The binder in this study covers a largely helical surface of an ArsD family arsenic metallochaperone from Romboutsia. Hydrophobic and charged side chains share this surface, which also takes in a strand and some loops. The structures and binding outcomes that follow are all computed, and none was measured in an experiment.

Target sequence: MKKMKIFESAECTVEQTPGAKKDLELMRVHIILSTLRSNGIDVERYNIVYDKSPFIENKKVYMILEDDGIESLPIIVIDDEVVMVGRYPSRGEFAKLLGISKNILINKQNNGILRYLDM

Starting minibinder, 93 residues: SKIPKTLTARILGDDTIILEVTDNPDNSLLNTVFSELYDLGAKIRIVYISNYTVILRVTMSKSAQREFARNIRRKLESDPDVYIPESFYEALN

Here is the predicted structure of the unmutated complex.
């Protein structure tokens, strides 16, 4: 089973004028990751403000941040390979990157929280 | 995998509070919190998000804060899987 590590910027406090869309995206990802973890997939999330050590210890992530700055976040790493930079995967992309059926993620869509953010 | 579901609150300003929600992957407590905040017209911003914990900055009037606390008590006080300290209710009183 693959291990996913997601390196994320500070919450949406940076230029938060479109904050509702950012919060919706963060919650969408949270729900997908919750579903993945419920299905036994190893997922870790690191916030650059609160979880600094992983950003320093991962040389590939550190170099991307040094070269391209904070706007390179989020950075998605699977089994030590950087697979996506600068955006979160879609549901289908998560499935493809992890080599799992998209149906695992669809069948766990009892996540009513998104209704409250997107109405 | 199974951790206690918890909800705590801290006052940040007159109309602004910090809510910390620790939940299981089913997100049942988080769902209840969002539902109640939405029904009260609160502004919600995500300050921190991890596998188990979501921290929200919430803007709503003091009267809405009190109603939120009353609704939370009514819905969750008898739920054995959820721990909400009295300091939560005292903060939003």
């Amino acid at each position: 089973m693959k291990k996913m590590k997601i390196f994320e910027s500070a919450e949406c406090t940076v230029e938060q004028t479109p904050g509702a869309k950012k919060d919706l995206e963060l919650m969408r990802v949270h729900i997908i990751l919750s579903t993945l973890r419920s299905n036994g997939i190893d997922v870790e999330r690191y916030n650059i403000v609160y979880d600094k050590s992983p950003f320093i210890e991962n040389k590939k992530v550190y170099m991307i941040l040094e070269d391209d700055g904070i706007e390179s976040l989020p950075i998605i790493v699977i089994d030590d390979e950087v697979v996506m930079v600068g955006r979160y995967p879609s549901r289908g992309e998560f499935a493809k990157l992890l080599g799992i059926s998209k149906n695992i993620l669809i069948n766990k869509q009892n996540n009513g929280i998104l209704r409250y953010l997107d109405m | 995998s199974k951790i206690p579901k918890t909800l705590t609150a801290r006052i940040l300003g007159d109309d602004t509070i910090i809510l910390e929600v620790t939940d299981n992957p089913d997100n049942s407590l988080l769902n209840t919190v969002f539902s109640e905040l939405y029904d009260l017209g609160a502004k919600i911003r995500i300050v921190y998000i991890s596998n188990y914990t979501v921290i929200l900055r919430v803007t709503m009037s003091k009267s809405a804060q009190r109603e939120f606390a009353r609704n939370i008590r009514r819905k969750l006080e008898s739920d054995p899987d959820v721990y909400i300290p009295e300091s939560f209710y005292e903060a939003l009183n």

At the start, the binder's first helix lies against target Met27, Ile113, Tyr116 and Leu117. Its third strand runs past target Asp23 and His30, and its loops reach target Ser34 and Arg37. Each mutant is built from the best design so far, the current lead, and compared with it.

N27L/N31H/F34M/I49V is predicted to bind better and becomes the current lead. Binder Asn27 hydrogen-bonded to target His30 and Ser34, whereas Leu27 rests against both and also reaches Ile31, Asn110 and Ile113. Binder His31 adds a hydrogen bond to target Tyr116, while the new Met34 and Val49 keep their predecessors' partners. Leucine's wider nonpolar coverage plausibly helps, though the four changes cannot be separated.

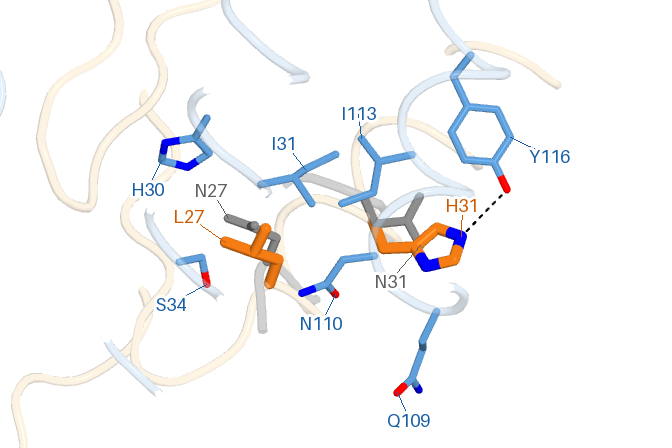
N27L and N31H, with old side chains in gray and new in orange, among target residues in blue, including His30, Ile113 and Tyr116. In every panel, a dashed line is a polar contact in that particular model; some don't hold up in repeat predictions, and the text doesn't count them.

Y38M/V54T ranks far lower, with no reliable placement on the target. In the lead, binder Tyr38 touches target Tyr116, and binder Val54 touches target His30. Losing the aromatic ring, adding a hydroxyl at a packed site, or both could be responsible.

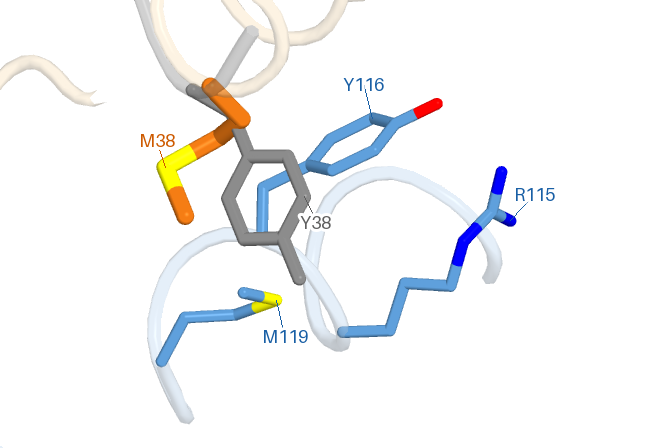
Y38M near target Arg115, Tyr116 and Met119.

With R57H, the modelled interaction gets weaker. Arg57, on the binder's fourth strand, hydrogen-bonds to the backbone of target Val14 and Glu15. Histidine keeps a contact with target Thr17 but loses those bonds, probably because it is too short to reach.

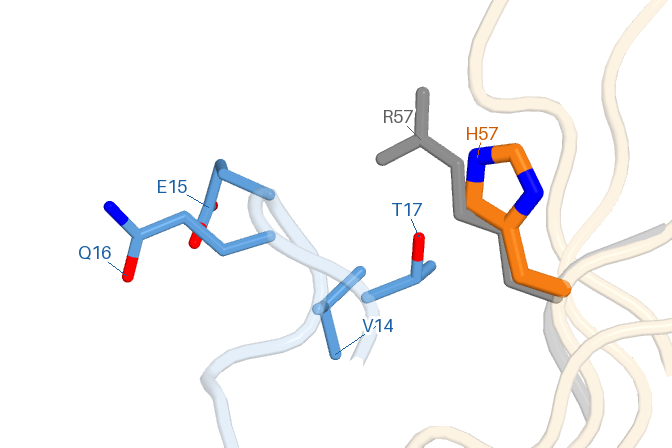
R57H beside the target stretch from Val14 to Thr17.

L12P/M34I/N51D/Y52F is computed to be very unfavorable, and no dependable complex emerges. The changes touch binder contacts with target Val14 (Leu12), the hydrophobic patch around Met27 (Met34) and Arg37 (Asn51 and Tyr52). Unlike asparagine, an aspartate side chain cannot donate a hydrogen bond to the backbone of target Arg45, and it would put negative charge near Glu44. That is one possible cause among several.

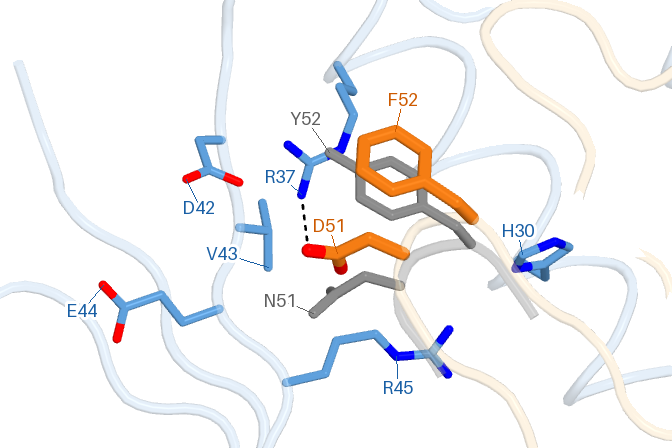
N51D and Y52F with target Arg37, Glu44 and Arg45.

M34Q alone sharply reduces predicted binding, leaving the binder's position uncertain. In the lead, Met34 projects from the binder's helix among target Met27, Ile113, Tyr116 and Leu117. Glutamine is similar in size, so the likely problem is burying a polar amide among greasy neighbors.

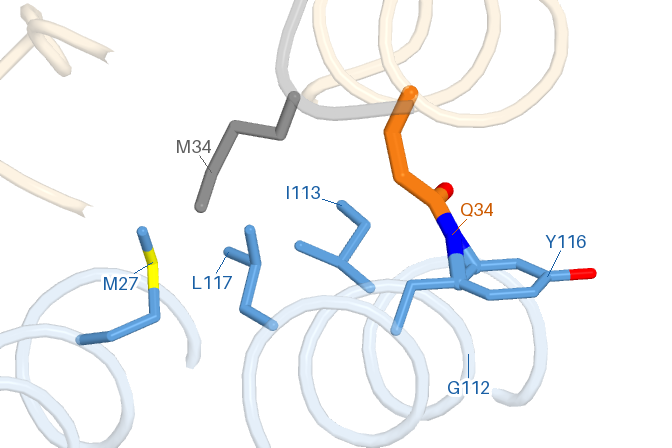
M34Q amid target Met27, Ile113, Tyr116 and Leu117.

Y48R ranks higher and is carried forward. On the binder's third strand, tyrosine touched target Asn47 and Tyr50, and arginine retains only Tyr50. The hydrogen bond from binder His31 to target Tyr116 also disappears, so the contacts do not explain the gain.

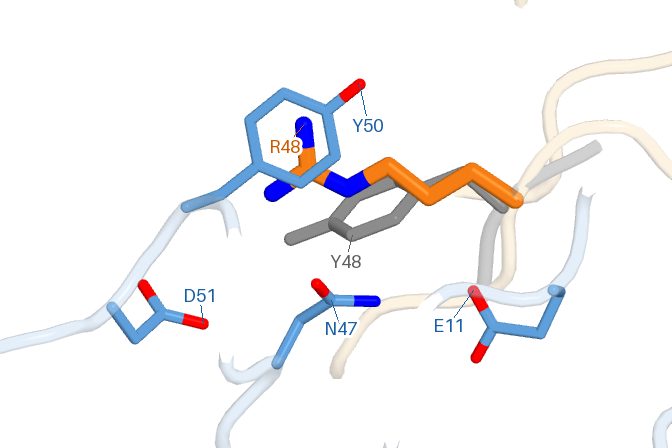
Y48R with target Glu11, Asn47, Tyr50 and Asp51.

Y38K/N51F is predicted to bind far worse and finds no convincing fit. Lysine replaces the ring that lay against target Tyr116. Phenylalanine, meanwhile, cannot reproduce the side-chain hydrogen bonds from binder Asn51 to target Arg37 and the Arg45 backbone. Either loss might matter.

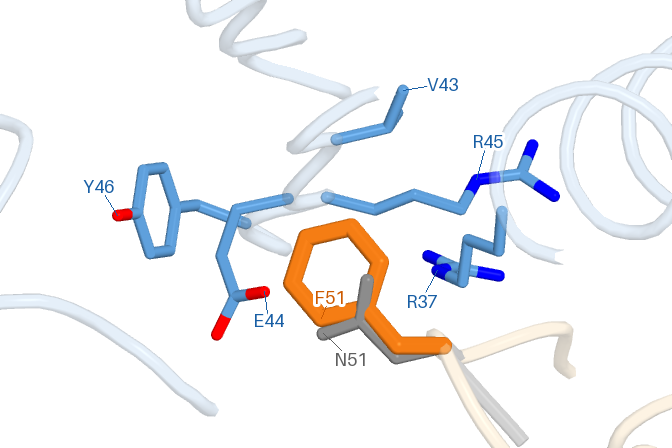
N51F, overlaid on the earlier design's pose, near target Arg37, Glu44 and Arg45.

For P25D/V47A, predicted binding is improved, and both changes join the current lead. Binder Pro25 only grazed the target from its loop, but Asp25 meets target Ser34 and forms a salt bridge with Arg37. Binder Ala47 settles against target Val14. Elsewhere, binder Asp26 gains a backbone hydrogen bond to target Asn110, and binder His31 regains its bond to target Tyr116. The charge pair is an appealing explanation, though it is not tested alone.

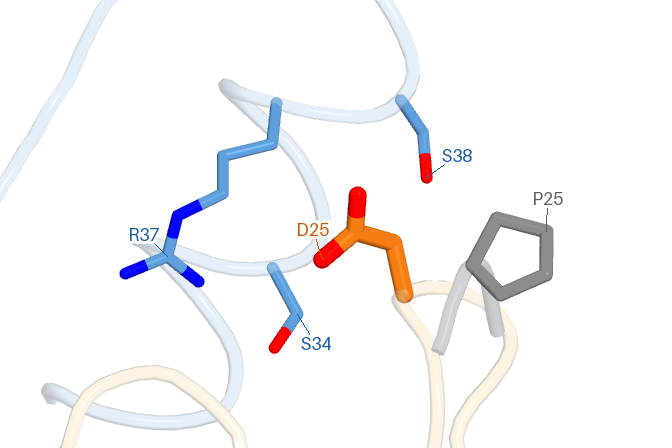
P25D beside target Ser34, Arg37 and Ser38.

L12G/L30I/S35A/V49A makes the modelled interaction much weaker, with no trustworthy bound structure. Three side chains shrink, including binder Val49, which sat against target His30 and Arg45. Binder Leu30, next to target Met27, changes its branching. The combined loss of close fit may be to blame.

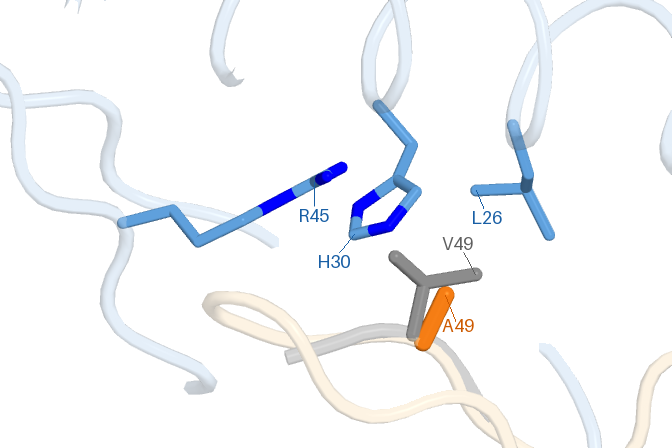
V49A, superimposed on the earlier design's pose, with target Leu26, His30 and Arg45.

D25T/L30F ranks far below the lead and cannot be placed with confidence. Threonine lacks the charge that paired with target Arg37, and phenylalanine may be too bulky beside target Met27. Their separate effects are unknown.

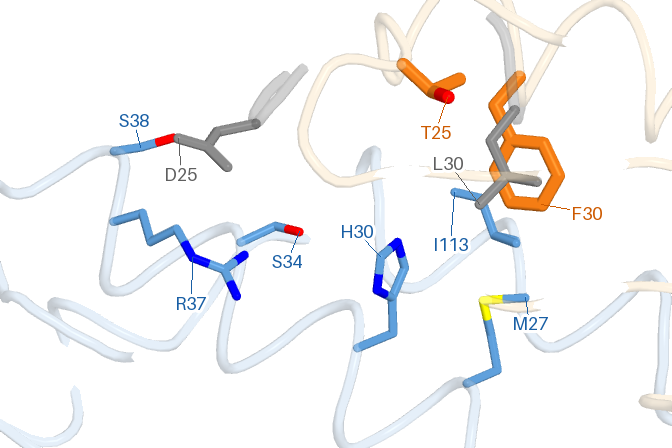
D25T and L30F, set onto the earlier design's pose, near target Met27, Arg37 and Ile113.

I44T is computed to be unfavorable. Ile44, on the binder's third strand, leans on target Leu117, which the smaller, more polar threonine hardly reaches. This suggests that even a modest hydrophobic contact is worth keeping.

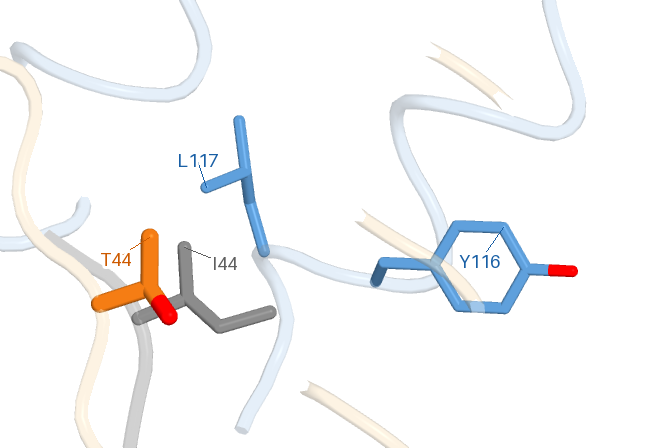
I44T next to target Tyr116 and Leu117.

Predicted binding drops steeply with D25E/V49K, and no clear binding arrangement remains. Glutamate keeps the negative charge that faced target Arg37 but holds it farther out. Lysine would bring positive charge to valine's place beside target His30 and Arg45. Repulsion there is plausible, but the longer acid may also fit poorly.

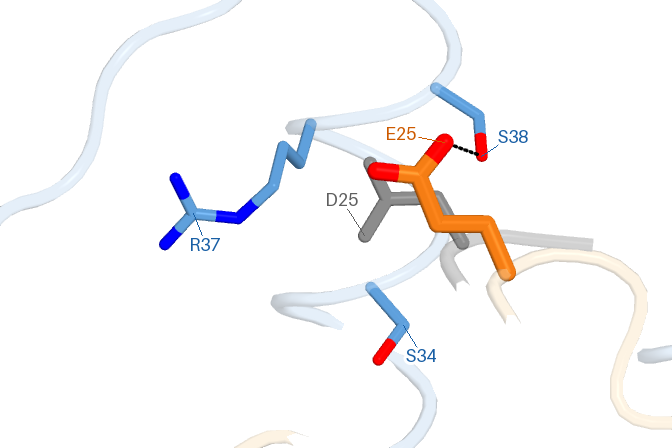
D25E alongside target Ser34, Arg37 and Ser38.

S35R leaves predicted binding essentially unchanged, so the lead keeps its serine. Both side chains touch target Tyr116 from the binder's helix. There seems to be room for a long residue here, but arginine finds no new partner.

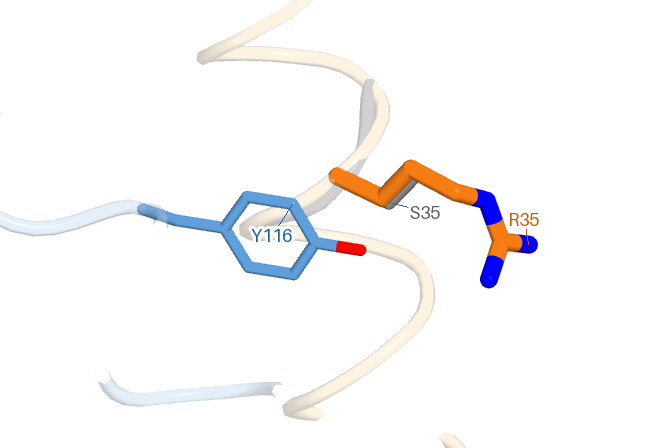
S35R beside target Tyr116.

D14S/H31D/M34F/R48G ranks much lower. Binder Asp31 keeps target Ile113 but loses Gln109 and the hydrogen bond to Tyr116. The phenylalanine no longer reaches target Met27, and the glycine gives up target Tyr50. Binder position 14 has no consistent contact in either form. The cost may be spread over several thinned contacts.

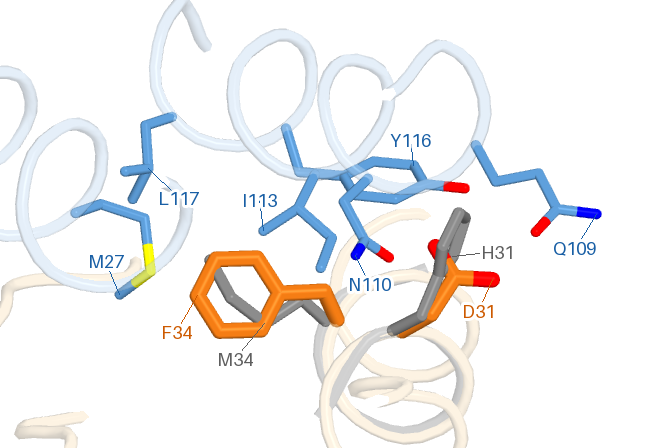
M34F and H31D with target Met27, Gln109, Ile113 and Tyr116.

S35D/R48Q/N51G/R57Y is computed to be strongly unfavorable and yields no reliable complex. It removes the binder's Asn51 and Arg57 side chains, which hydrogen-bonded to the target backbone at Arg45 and Val14. It also alters the charge next to target Tyr116 and Tyr50. The earlier R57H result suggests that losing this arginine contributes.

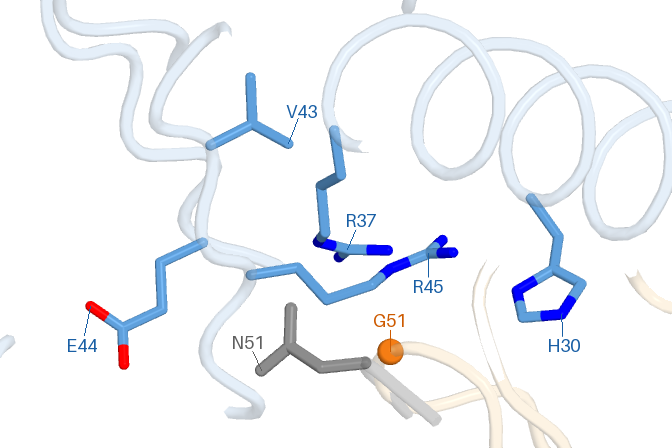
N51G, mapped onto the earlier design's pose, near target Arg37, Glu44 and Arg45.

With V54Q, the binder is predicted to bind much worse, and its position becomes uncertain. Val54, on its fourth strand, sits against target His30. A longer, polar side chain may crowd that contact or unsettle the strand, where valine is naturally at home. This also fits the earlier Y38M/V54T outcome.

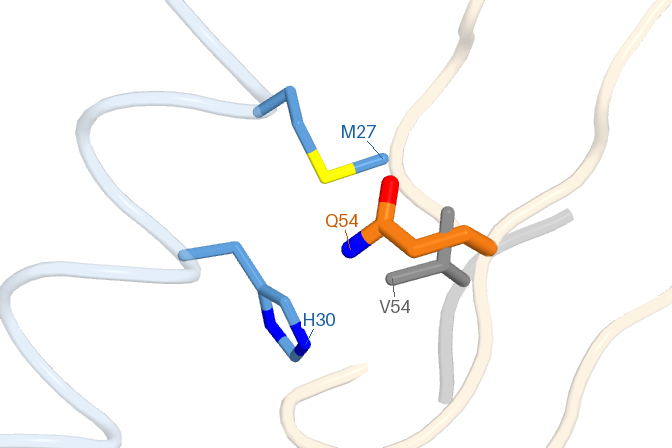
V54Q near target Met27 and His30.

R45D greatly weakens the modelled interaction. Binder Arg45, on the third strand, formed a salt bridge with target Asp23, and aspartate now sets like charges side by side. The salt bridge between binder Asp25 and target Arg37 is lost too, suggesting that the repulsion disturbs other parts of the interface.

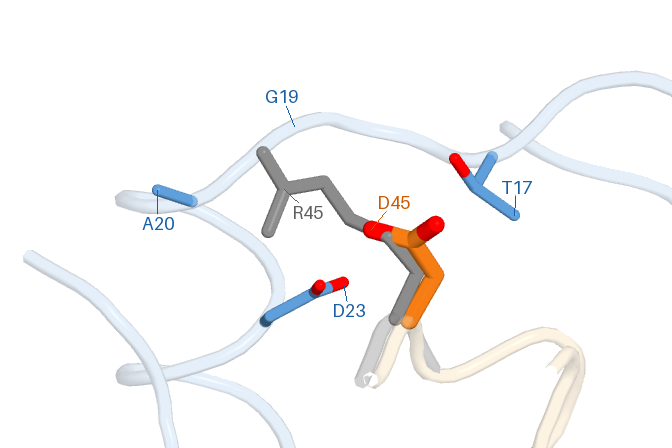
R45D with target Thr17, Gly19, Ala20 and Asp23.

The best design overall carries P25D/N27L/N31H/F34M/V47A/Y48R/I49V. It ranks far higher than the starting design, and its interface is predicted with confidence.

Final sequence: SKIPKTLTARILGDDTIILEVTDNDDLSLLHTVMSELYDLGAKIRIARVSNYTVILRVTMSKSAQREFARNIRRKLESDPDVYIPESFYEALN

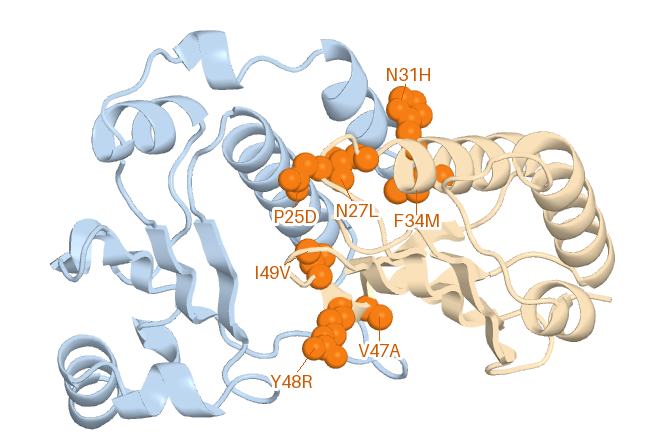
The whole final complex, with the target in pale blue, the binder in pale orange and the side chains that differ from the start as orange spheres.

The predictions favor a binder that covers this target's hydrophobic patch and matches the polar groups around it. The clearest evidence comes from single changes. These support nonpolar Met34 against target Met27, Ile113, Tyr116 and Leu117, along with Ile44 on target Leu117 and compact Val54 on target His30. They also support the binder's arginines: Arg45 opposite target Asp23, Arg57 reaching the target backbone at Val14 and, for unclear reasons, Arg48 by target Tyr50.

Combined changes give more tentative support to binder Asp25 facing target Arg37, Leu27 spanning target Ile31 and Ile113, His31 and Tyr38 beside target Tyr116, and a hydrogen-bonding Asn51. Small nonpolar residues appear to suit binder positions 47 and 49, while position 35 accepts serine or arginine. The predictions argue against polar replacements at binder positions 34, 44 and 54, a shorter side chain at 57, and negative charge facing target Asp23.